Designing a minibinder against the type II restriction enzyme MunI

Target, MunI from Mycoplasma sp.: MGKSELSGRLNWQALAGLKASGAEQNLYNVFNAVFEGTKYVLYEKPKHLKNLYAQVVLPDDVIKEIFNPLIDLSTTQWGVSPDFAIENTETHKILFGEIKRQDGWVEGKDPSAGRGNAHERSCKLFTPGLLKAYRTIGGINDEEILPFWVVFEGDITRDPKRVREITFWYDHYQDNYFMWRPNESGEKLVQHFNEKLKKYLD

Starting binder: SRRRREEEAERVRREMEEALRELGANPVFRRYLRGQRRRARRLYREGRRREAHDVFRSLAPLLYFYFTVRGIKPEAYGGNFPEYIRERLGLLE

This is the structural model for those sequences.
Amino acid sequence: MGKSELSGRLNWQALAGLKASGAEQNLYNVFNAVFEGTKYVLYEKPKHLKNLYAQVVLPDDVIKEIFNPLIDLSTTQWGVSPDFAIENTETHKILFGEIKRQDGWVEGKDPSAGRGNAHERSCKLFTPGLLKAYRTIGGINDEEILPFWVVFEGDITRDPKRVREITFWYDHYQDNYFMWRPNESGEKLVQHFNEKLKKYLD
Amino acid sequence: SRRRREEEAERVRREMEEALRELGANPVFRRYLRGQRRRARRLYREGRRREAHDVFRSLAPLLYFYFTVRGIKPEAYGGNFPEYIRERLGLLE
């Protein structure tokens, strides 16, 4: 099912047909349909928010003494750009978004190379300087919520070891991630945003 | 391939181990880590558990950043990076 076939005709009922397969495109289609005609806009891989890691400011004494940075961090492409962002165009507040698909089952098995690193890669979103940059750019300053949302897809959403790791990591921030389980409709994804996150954009 | 990914993961693990040994010998880092541990313990005793957990959540990605600046790609590690850092630096609550 292609994006163009759904984007101009979607309603809430049609969203039930969009599944957590082909992750990024289905998420984009779901929210583009829901946001049509509203003050909310979803940006797909927003260009104006790329390379946010270049805005990371670590404590100067830590940087000077520990890293002895021989490179100019402001010009370095360190690879953190959001997969999507949601903006309330009236308040200009922005929630940053990541989509992390990981298949492969790890519970009960030894660690293995290349099994997947979706949770591990998302952990760098908590870099203190990056987190501060997200709050500054997006305007979400409530300390009980993070300024970003991680949507997990694939086996990672059901693997007990991964679920435990994510649940522990996001303790006290349980609203900042969503497990979009295989074959689950976009209805729960949208419900989670509406009930848990949207108010921070208002 | 699986073999190629396993070889890269082993290389990355060795690079991270070497980088951590170097960092662990740095007296500025040792003072910083000691201060962060004291702060986390204090917050935990005061019942401020979210903030105590935030200390851990800041240290693991700080070290992710450290590896990245050194040209190491921790995402190729092949395991649970936050758990690795917690175990290697003794960041237990």
């Amino acid at each position: 099912m292609g994006k163009s076939e759904l984007s101009g005709r979607l309603n809430w009922q049609a969203l039930a047909g969009l599944k957590a397969s082909g992750a990024e495109q289905n998420l984009y289609n779901v929210f583009n349909a829901v946001f049509e005609g509203t003050k909310y806009v979803l940006y797909e891989k927003p260009k104006h928010l790329k390379n946010l890691y270049a805005q990371v400011v670590l404590p100067d004494d830590v940087i000077k003494e520990i890293f002895n940075p021989l490179i100019d961090l402001s010009t370095t492409q360190w690879g953190v750009s959001p997969d999507f962002a949601i903006e309330n165009t009236e308040t200009h507040k922005i929630l940053f978004g990541e989509i992390k698909r990981q298949d492969g089952w790890v519970e009960g098995k030894d660690p293995s190379a290349g099994r997947g690193n979706a949770h591990e890669r998302s952990c760098k979103l908590f870099t203190p300087g990056l987190l501060k940059a997200y709050r500054t750019i997006g305007g979400i300053n409530d300390e009980e919520i993070l300024p970003f949302w991680v949507v997990f897809e694939g086996d990672i959403t059901r693997d007990p070891k991964r679920v435990r790791e994510i649940t522990f990591w996001y303790d006290h921030y349980q609203d900042n991630y969503f497990m979009w389980r295989p074959n689950e409709s976009g209805e729960k994804l949208v419900q989670h945003f509406n009930e848990k996150l949207k108010k921070y954009l208002d | 391939s699986r073999r190629r990914r396993e070889e890269e993961a082993e290389r990355v693990r060795r690079e991270m181990e070497e980088a951590l040994r170097e960092l662990g010998a740095n007296p500025v880092f040792r003072r910083y880590l000691r201060g962060q541990r004291r702060r986390a313990r204090r917050l935990y005793r005061e019942g401020r558990r979210r903030e105590a957990h935030d200390v851990f959540r800041s240290l693991a990605p700080l070290l992710y950043f450290y590896f990245t600046v050194r040209g190491i790609k921790p995402e190729a590690y092949g395991g649970n990076f936050p758990e690795y850092i917690r175990e290697r630096l003794g960041l237990l609550e």

All structures and changes in binding described here were computed, not measured.

1. F56I+V69K was predicted to weaken binding, so the starting design remained the parent sequence. In binder helix 3, Phe56 had rested against target Trp169, a contact the smaller isoleucine did not maintain. Lys69 replaced a valine at the edge of the interface and hydrogen-bonded to the backbone of target Phe67. The binder also shifted, and neither mutation could be blamed alone.

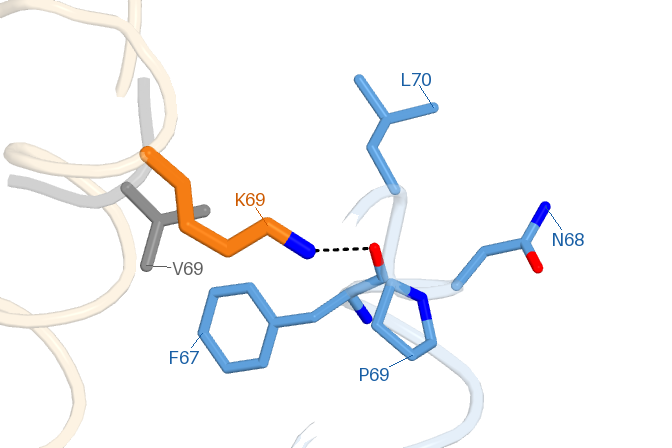
V69K near target Phe67 and Leu70, with the old side chain gray, the new one orange and target residues blue. Only one of the repeated predictions is pictured each time, with dashes for its possible hydrogen bonds; the text follows the consensus of the predictions, so the two can differ.

2. G78S was predicted to be neutral and was not kept. This binder loop position only grazed target Pro111, Ser112 and Ala113 as glycine, and target Arg162 as serine, so probably little was at stake.

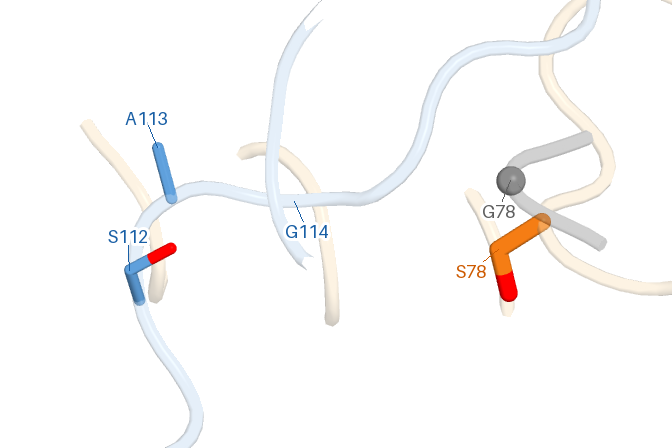
G78S with target Ser112, Ala113 and Gly114.

3. N26K+H53K+P82E made no clear difference in silico, and the parent sequence stood. Binder Lys26, in a loop, met target Glu65, while Lys53 in helix 3 traded contact with target Asp171 for a hydrogen bond to the backbone of target Phe168. In helix 4, Glu82 kept proline's contact with target Trp169 but brought a negative charge beside target Glu120. Gains and costs may have cancelled.

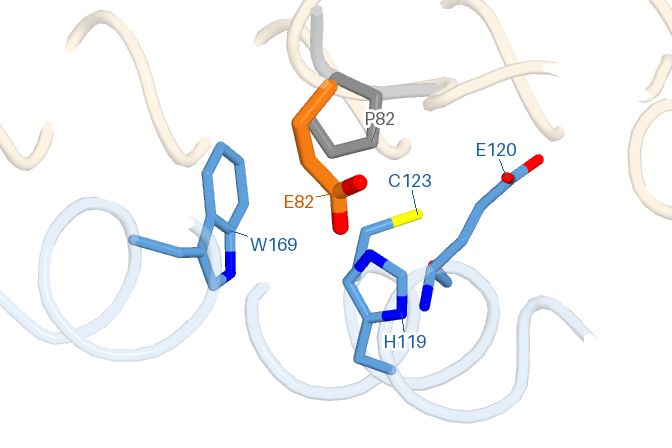
P82E with target Glu120, Cys123 and Trp169.

4. N80H+F81D was predicted to be deleterious and was discarded. In the loop before binder helix 4, His80 lost the hydrogen bonds that Asn80 had made to target Glu120 and Glu165. Asp81 replaced a ring lying against Glu120 with a carboxylate close to both glutamates, and the binder moved. Repulsion was a plausible cause, although the mutations were not tested separately.

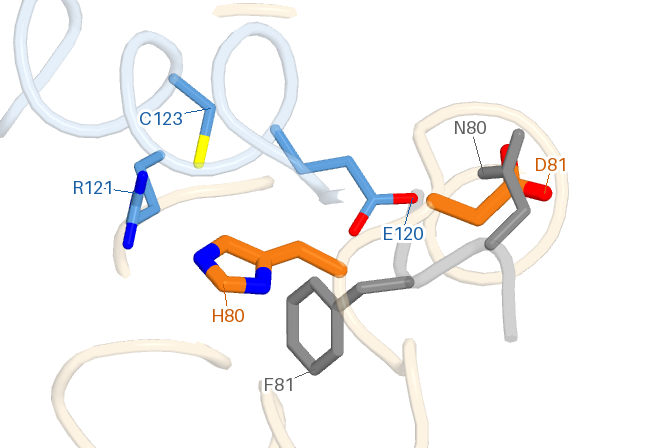
N80H+F81D with target Glu120, Arg121 and Cys123.

5. N80S was predicted to strengthen binding and gave the new parent sequence. Binder Ser80 still touched target Glu165 but, like histidine, gave up the earlier hydrogen bonds, suggesting that they were dispensable. Elsewhere, binder Arg50 gained a salt bridge to target Glu143. A small, uncharged side chain may have fitted this acidic patch more easily, but the local contacts did not explain the gain.

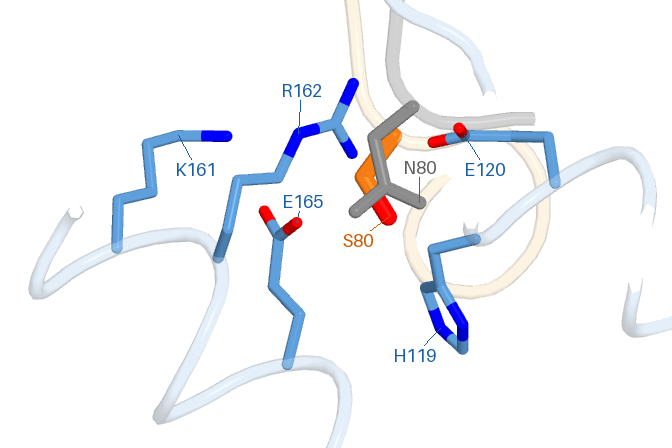
N80S with target Glu120, Arg162 and Glu165.

6. P61G+P82H outperformed the parent sequence in silico and replaced it. In binder helix 3, Pro61 had lain against target Phe126 and Thr127, whereas Gly61 hydrogen-bonded to Thr127 through its backbone. His82 kept the contact with target Trp169 and reached target Glu165 and Phe168. Removing prolines restores backbone amide hydrogens and may have let the helices settle, though each mutation's share was unknown.

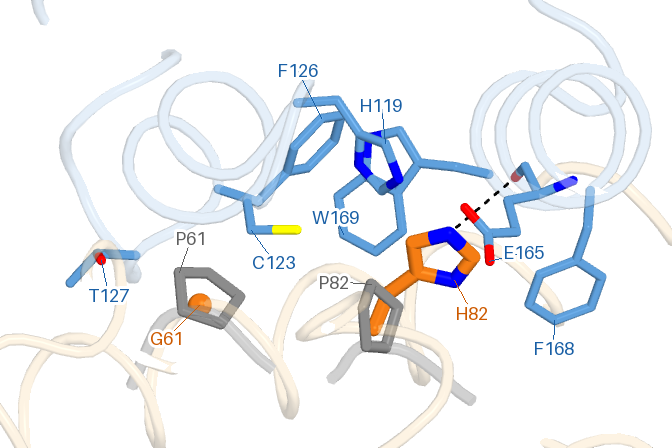
P61G+P82H with target Phe126, Thr127, Glu165 and Trp169.

7. G78S+E83K was predicted to be harmless but no improvement, and was not adopted. The backbone of binder Ser78 hydrogen-bonded to target Arg162, where glycine had lacked a stable partner. In helix 4, Lys83 made no lasting contact, removing both a salt bridge to target Lys161 and a like-charge approach to target Glu165, perhaps an even trade.

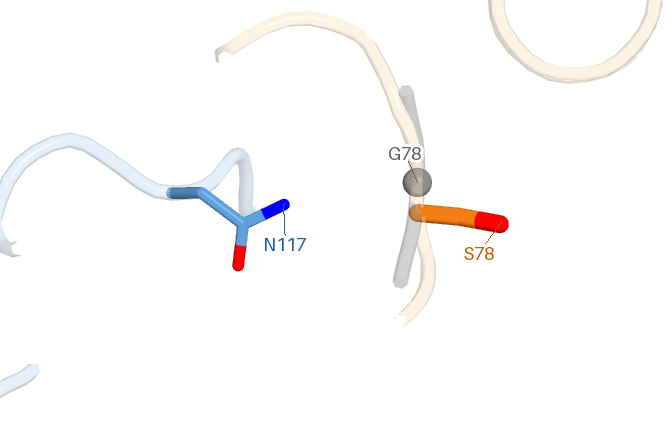
G78S with target Asn117.

8. V12A+G78S+E83K was predicted to be beneficial, and all three mutations were carried forward. Binder Ser78 and Lys83 behaved as in step 7, so the difference lay with V12A in helix 1, at least in this combination. Neither valine nor alanine there made a lasting contact with the target, leaving the gain without a direct explanation. A subtle change in the binder's own packing was one possibility.

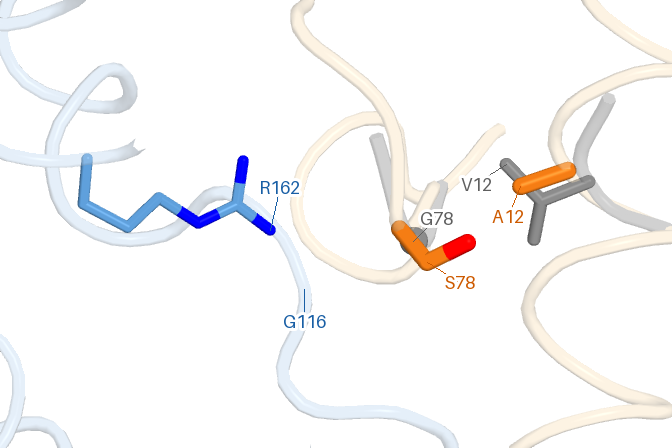
V12A+G78S with target Gly116 and Arg162.

9. Y77A probably underperformed in silico and was dropped. Binder Tyr77 had hydrogen-bonded through its backbone to target Asn117, whereas Ala77 fell out of contact. Since alanine offers the same backbone groups, the tyrosine side chain may have been holding this loop in position.

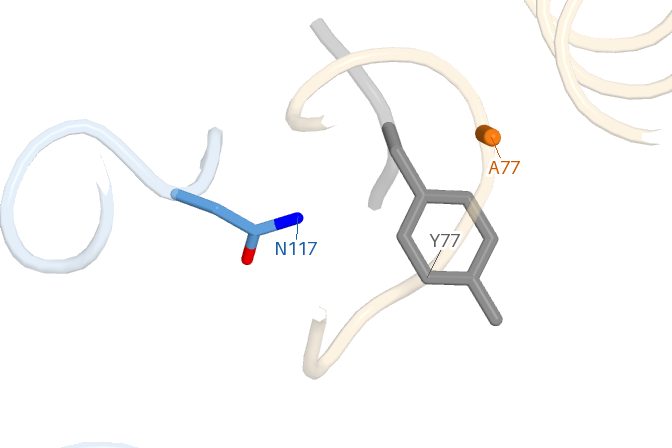
Y77A with target Asn117.

10. R57I was predicted to weaken binding greatly and was rejected. From binder helix 3, Arg57 had lain against target Phe126, Trp169 and Tyr173 while hydrogen-bonding to the backbone of target Trp169 and Asp171. Isoleucine retained only the Phe126 contact. Arginine can both stretch along aromatic rings and donate hydrogen bonds to carbonyls, and a short, branched hydrocarbon apparently replaced neither function.

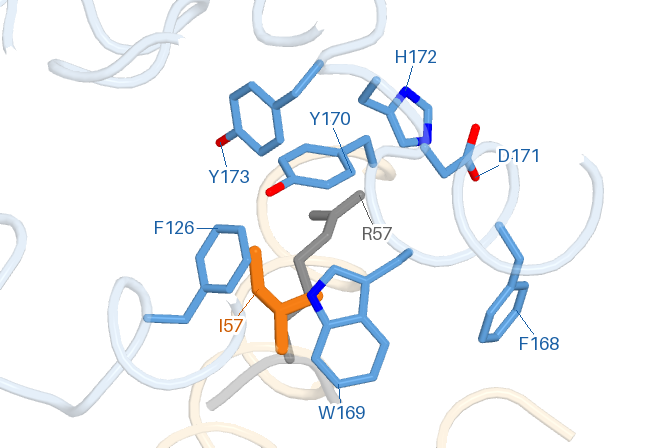
R57I with target Phe126, Trp169, Asp171 and Tyr173.

11. V28H+Y64S was predicted, with some doubt, to be harmful, and the parent sequence stayed. In binder helix 2, Val28 had touched target Asp61, Val62 and Glu65, of which histidine kept only Val62. In helix 3, Tyr64 had hydrogen-bonded to target Asn117 and covered target Glu120, Arg121, Cys123 and Lys124. Serine formed hydrogen bonds to Glu120 and Lys124, but these may not have repaid the packing lost at both positions.

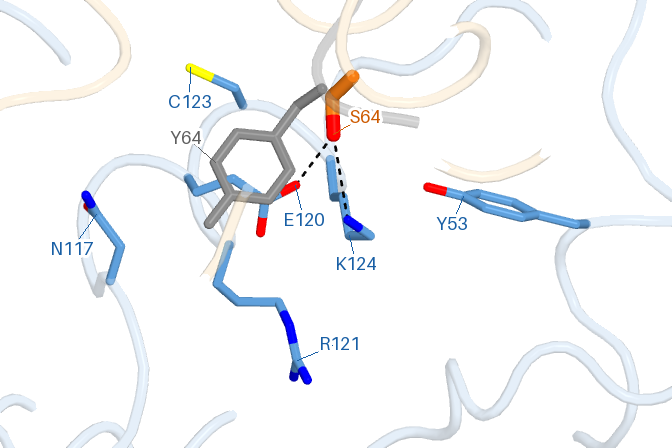
Y64S with target Asn117, Glu120 and Lys124.

12. R31Y+Y32Q+Y64E underperformed by a wide margin in silico and was set aside. The binder could not be placed reliably, so its new contacts were unknown. In the parent sequence, helix 2 had supplied a salt bridge from Arg31 to target Asp61 and had set Tyr32 against target Leu58, Pro59 and Val62. Losing these along with the binder's Tyr64 ring may have undermined separate patches at once.

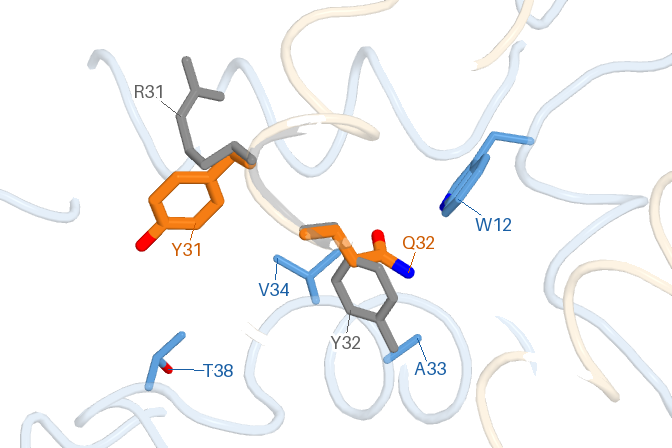
R31Y+Y32Q with target Trp12, Ala33, Val34 and Thr38.

13. For R5L+G61W the prediction was weaker binding, and neither mutation was retained. In binder helix 1, Leu5 exchanged arginine's contact with target Gly114 for target Trp105, Pro111 and Ser112. Binder Trp61 still hydrogen-bonded to target Thr127 and also reached target Tyr53, Val56, Cys123 and Pro128. However, binder Tyr32 left target Leu58, and binder Arg50 lost its hydrogen bond to target Tyr173. The new packing may have come at the expense of the wider fit.

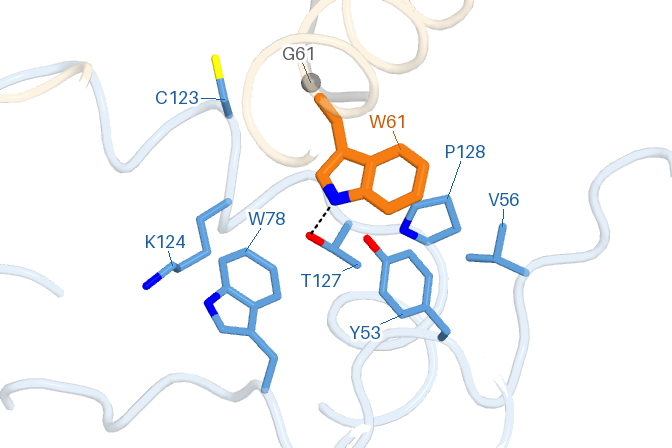
G61W with target Tyr53, Val56, Cys123, Thr127 and Pro128.

14. S58Y+Y64D+Y77S was predicted to be strongly deleterious, leaving the parent sequence unchanged. In binder helix 3, Tyr58 lay against target Phe126 and Leu131, where serine had made only glancing contact. Binder Asp64 hydrogen-bonded to target Tyr53 but lost tyrosine's contacts with target Asn117, Glu120 and Arg121. Binder Ser77 kept only part of the backbone bonding to Asn117. Replacing the tyrosines at 64 and 77 was a plausible cost, consistent with steps 9 and 11, but S58Y could also have contributed.

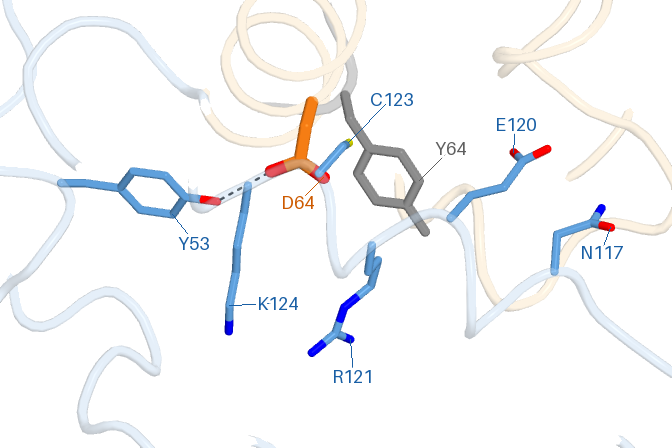
Y64D with target Tyr53, Asn117, Glu120 and Lys124.

The best design came from step 8 and carried V12A+P61G+G78S+N80S+P82H+E83K. It far outperformed the starting binder in silico, and its interface was modelled with confidence.

Final binder: SRRRREEEAERARREMEEALRELGANPVFRRYLRGQRRRARRLYREGRRREAHDVFRSLAGLLYFYFTVRGIKPEAYSGSFHKYIRERLGLLE

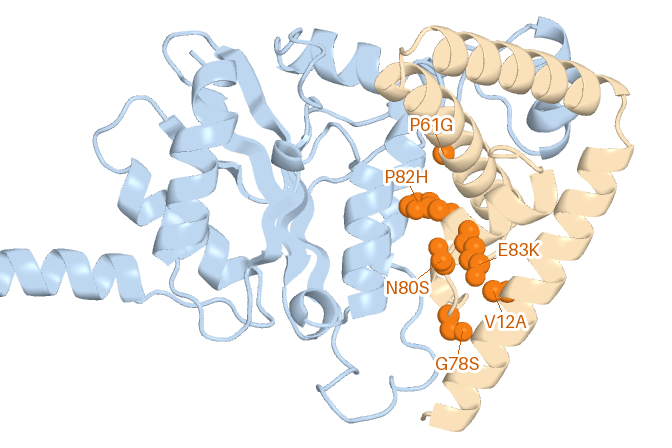
The final complex, with the target pale blue, the binder pale orange and side chains that differ from the start as orange spheres.

The predictions favored an interface built on binder helix 3. The clearest requirement was Arg57, combining reach across the target's aromatic patch at Phe126, Trp169 and Tyr173 with hydrogen bonds to the target backbone. Aromatic residues also seemed preferred at binder positions 56 and 64, although these were changed only alongside others. Binder Phe65 and Tyr66 covered the hydrophobic surface around target Phe67 but were never varied. In helix 2, the models supported, again only through combined mutations, nonpolar or aromatic packing from Val28 and Tyr32 and a positive Arg31 opposite target Asp61.

Elsewhere on the binder, the predictions favored a small Ser80, Gly61 together with His82, Ala12 in the company of Ser78 and Lys83, and probably Tyr77 to support the loop against target Asn117. They argued against replacing Arg57 with a short hydrophobic residue, and against combinations that put a bulky residue at binder position 61 or exchanged the rings at 64 or 81 for acids near target Glu120.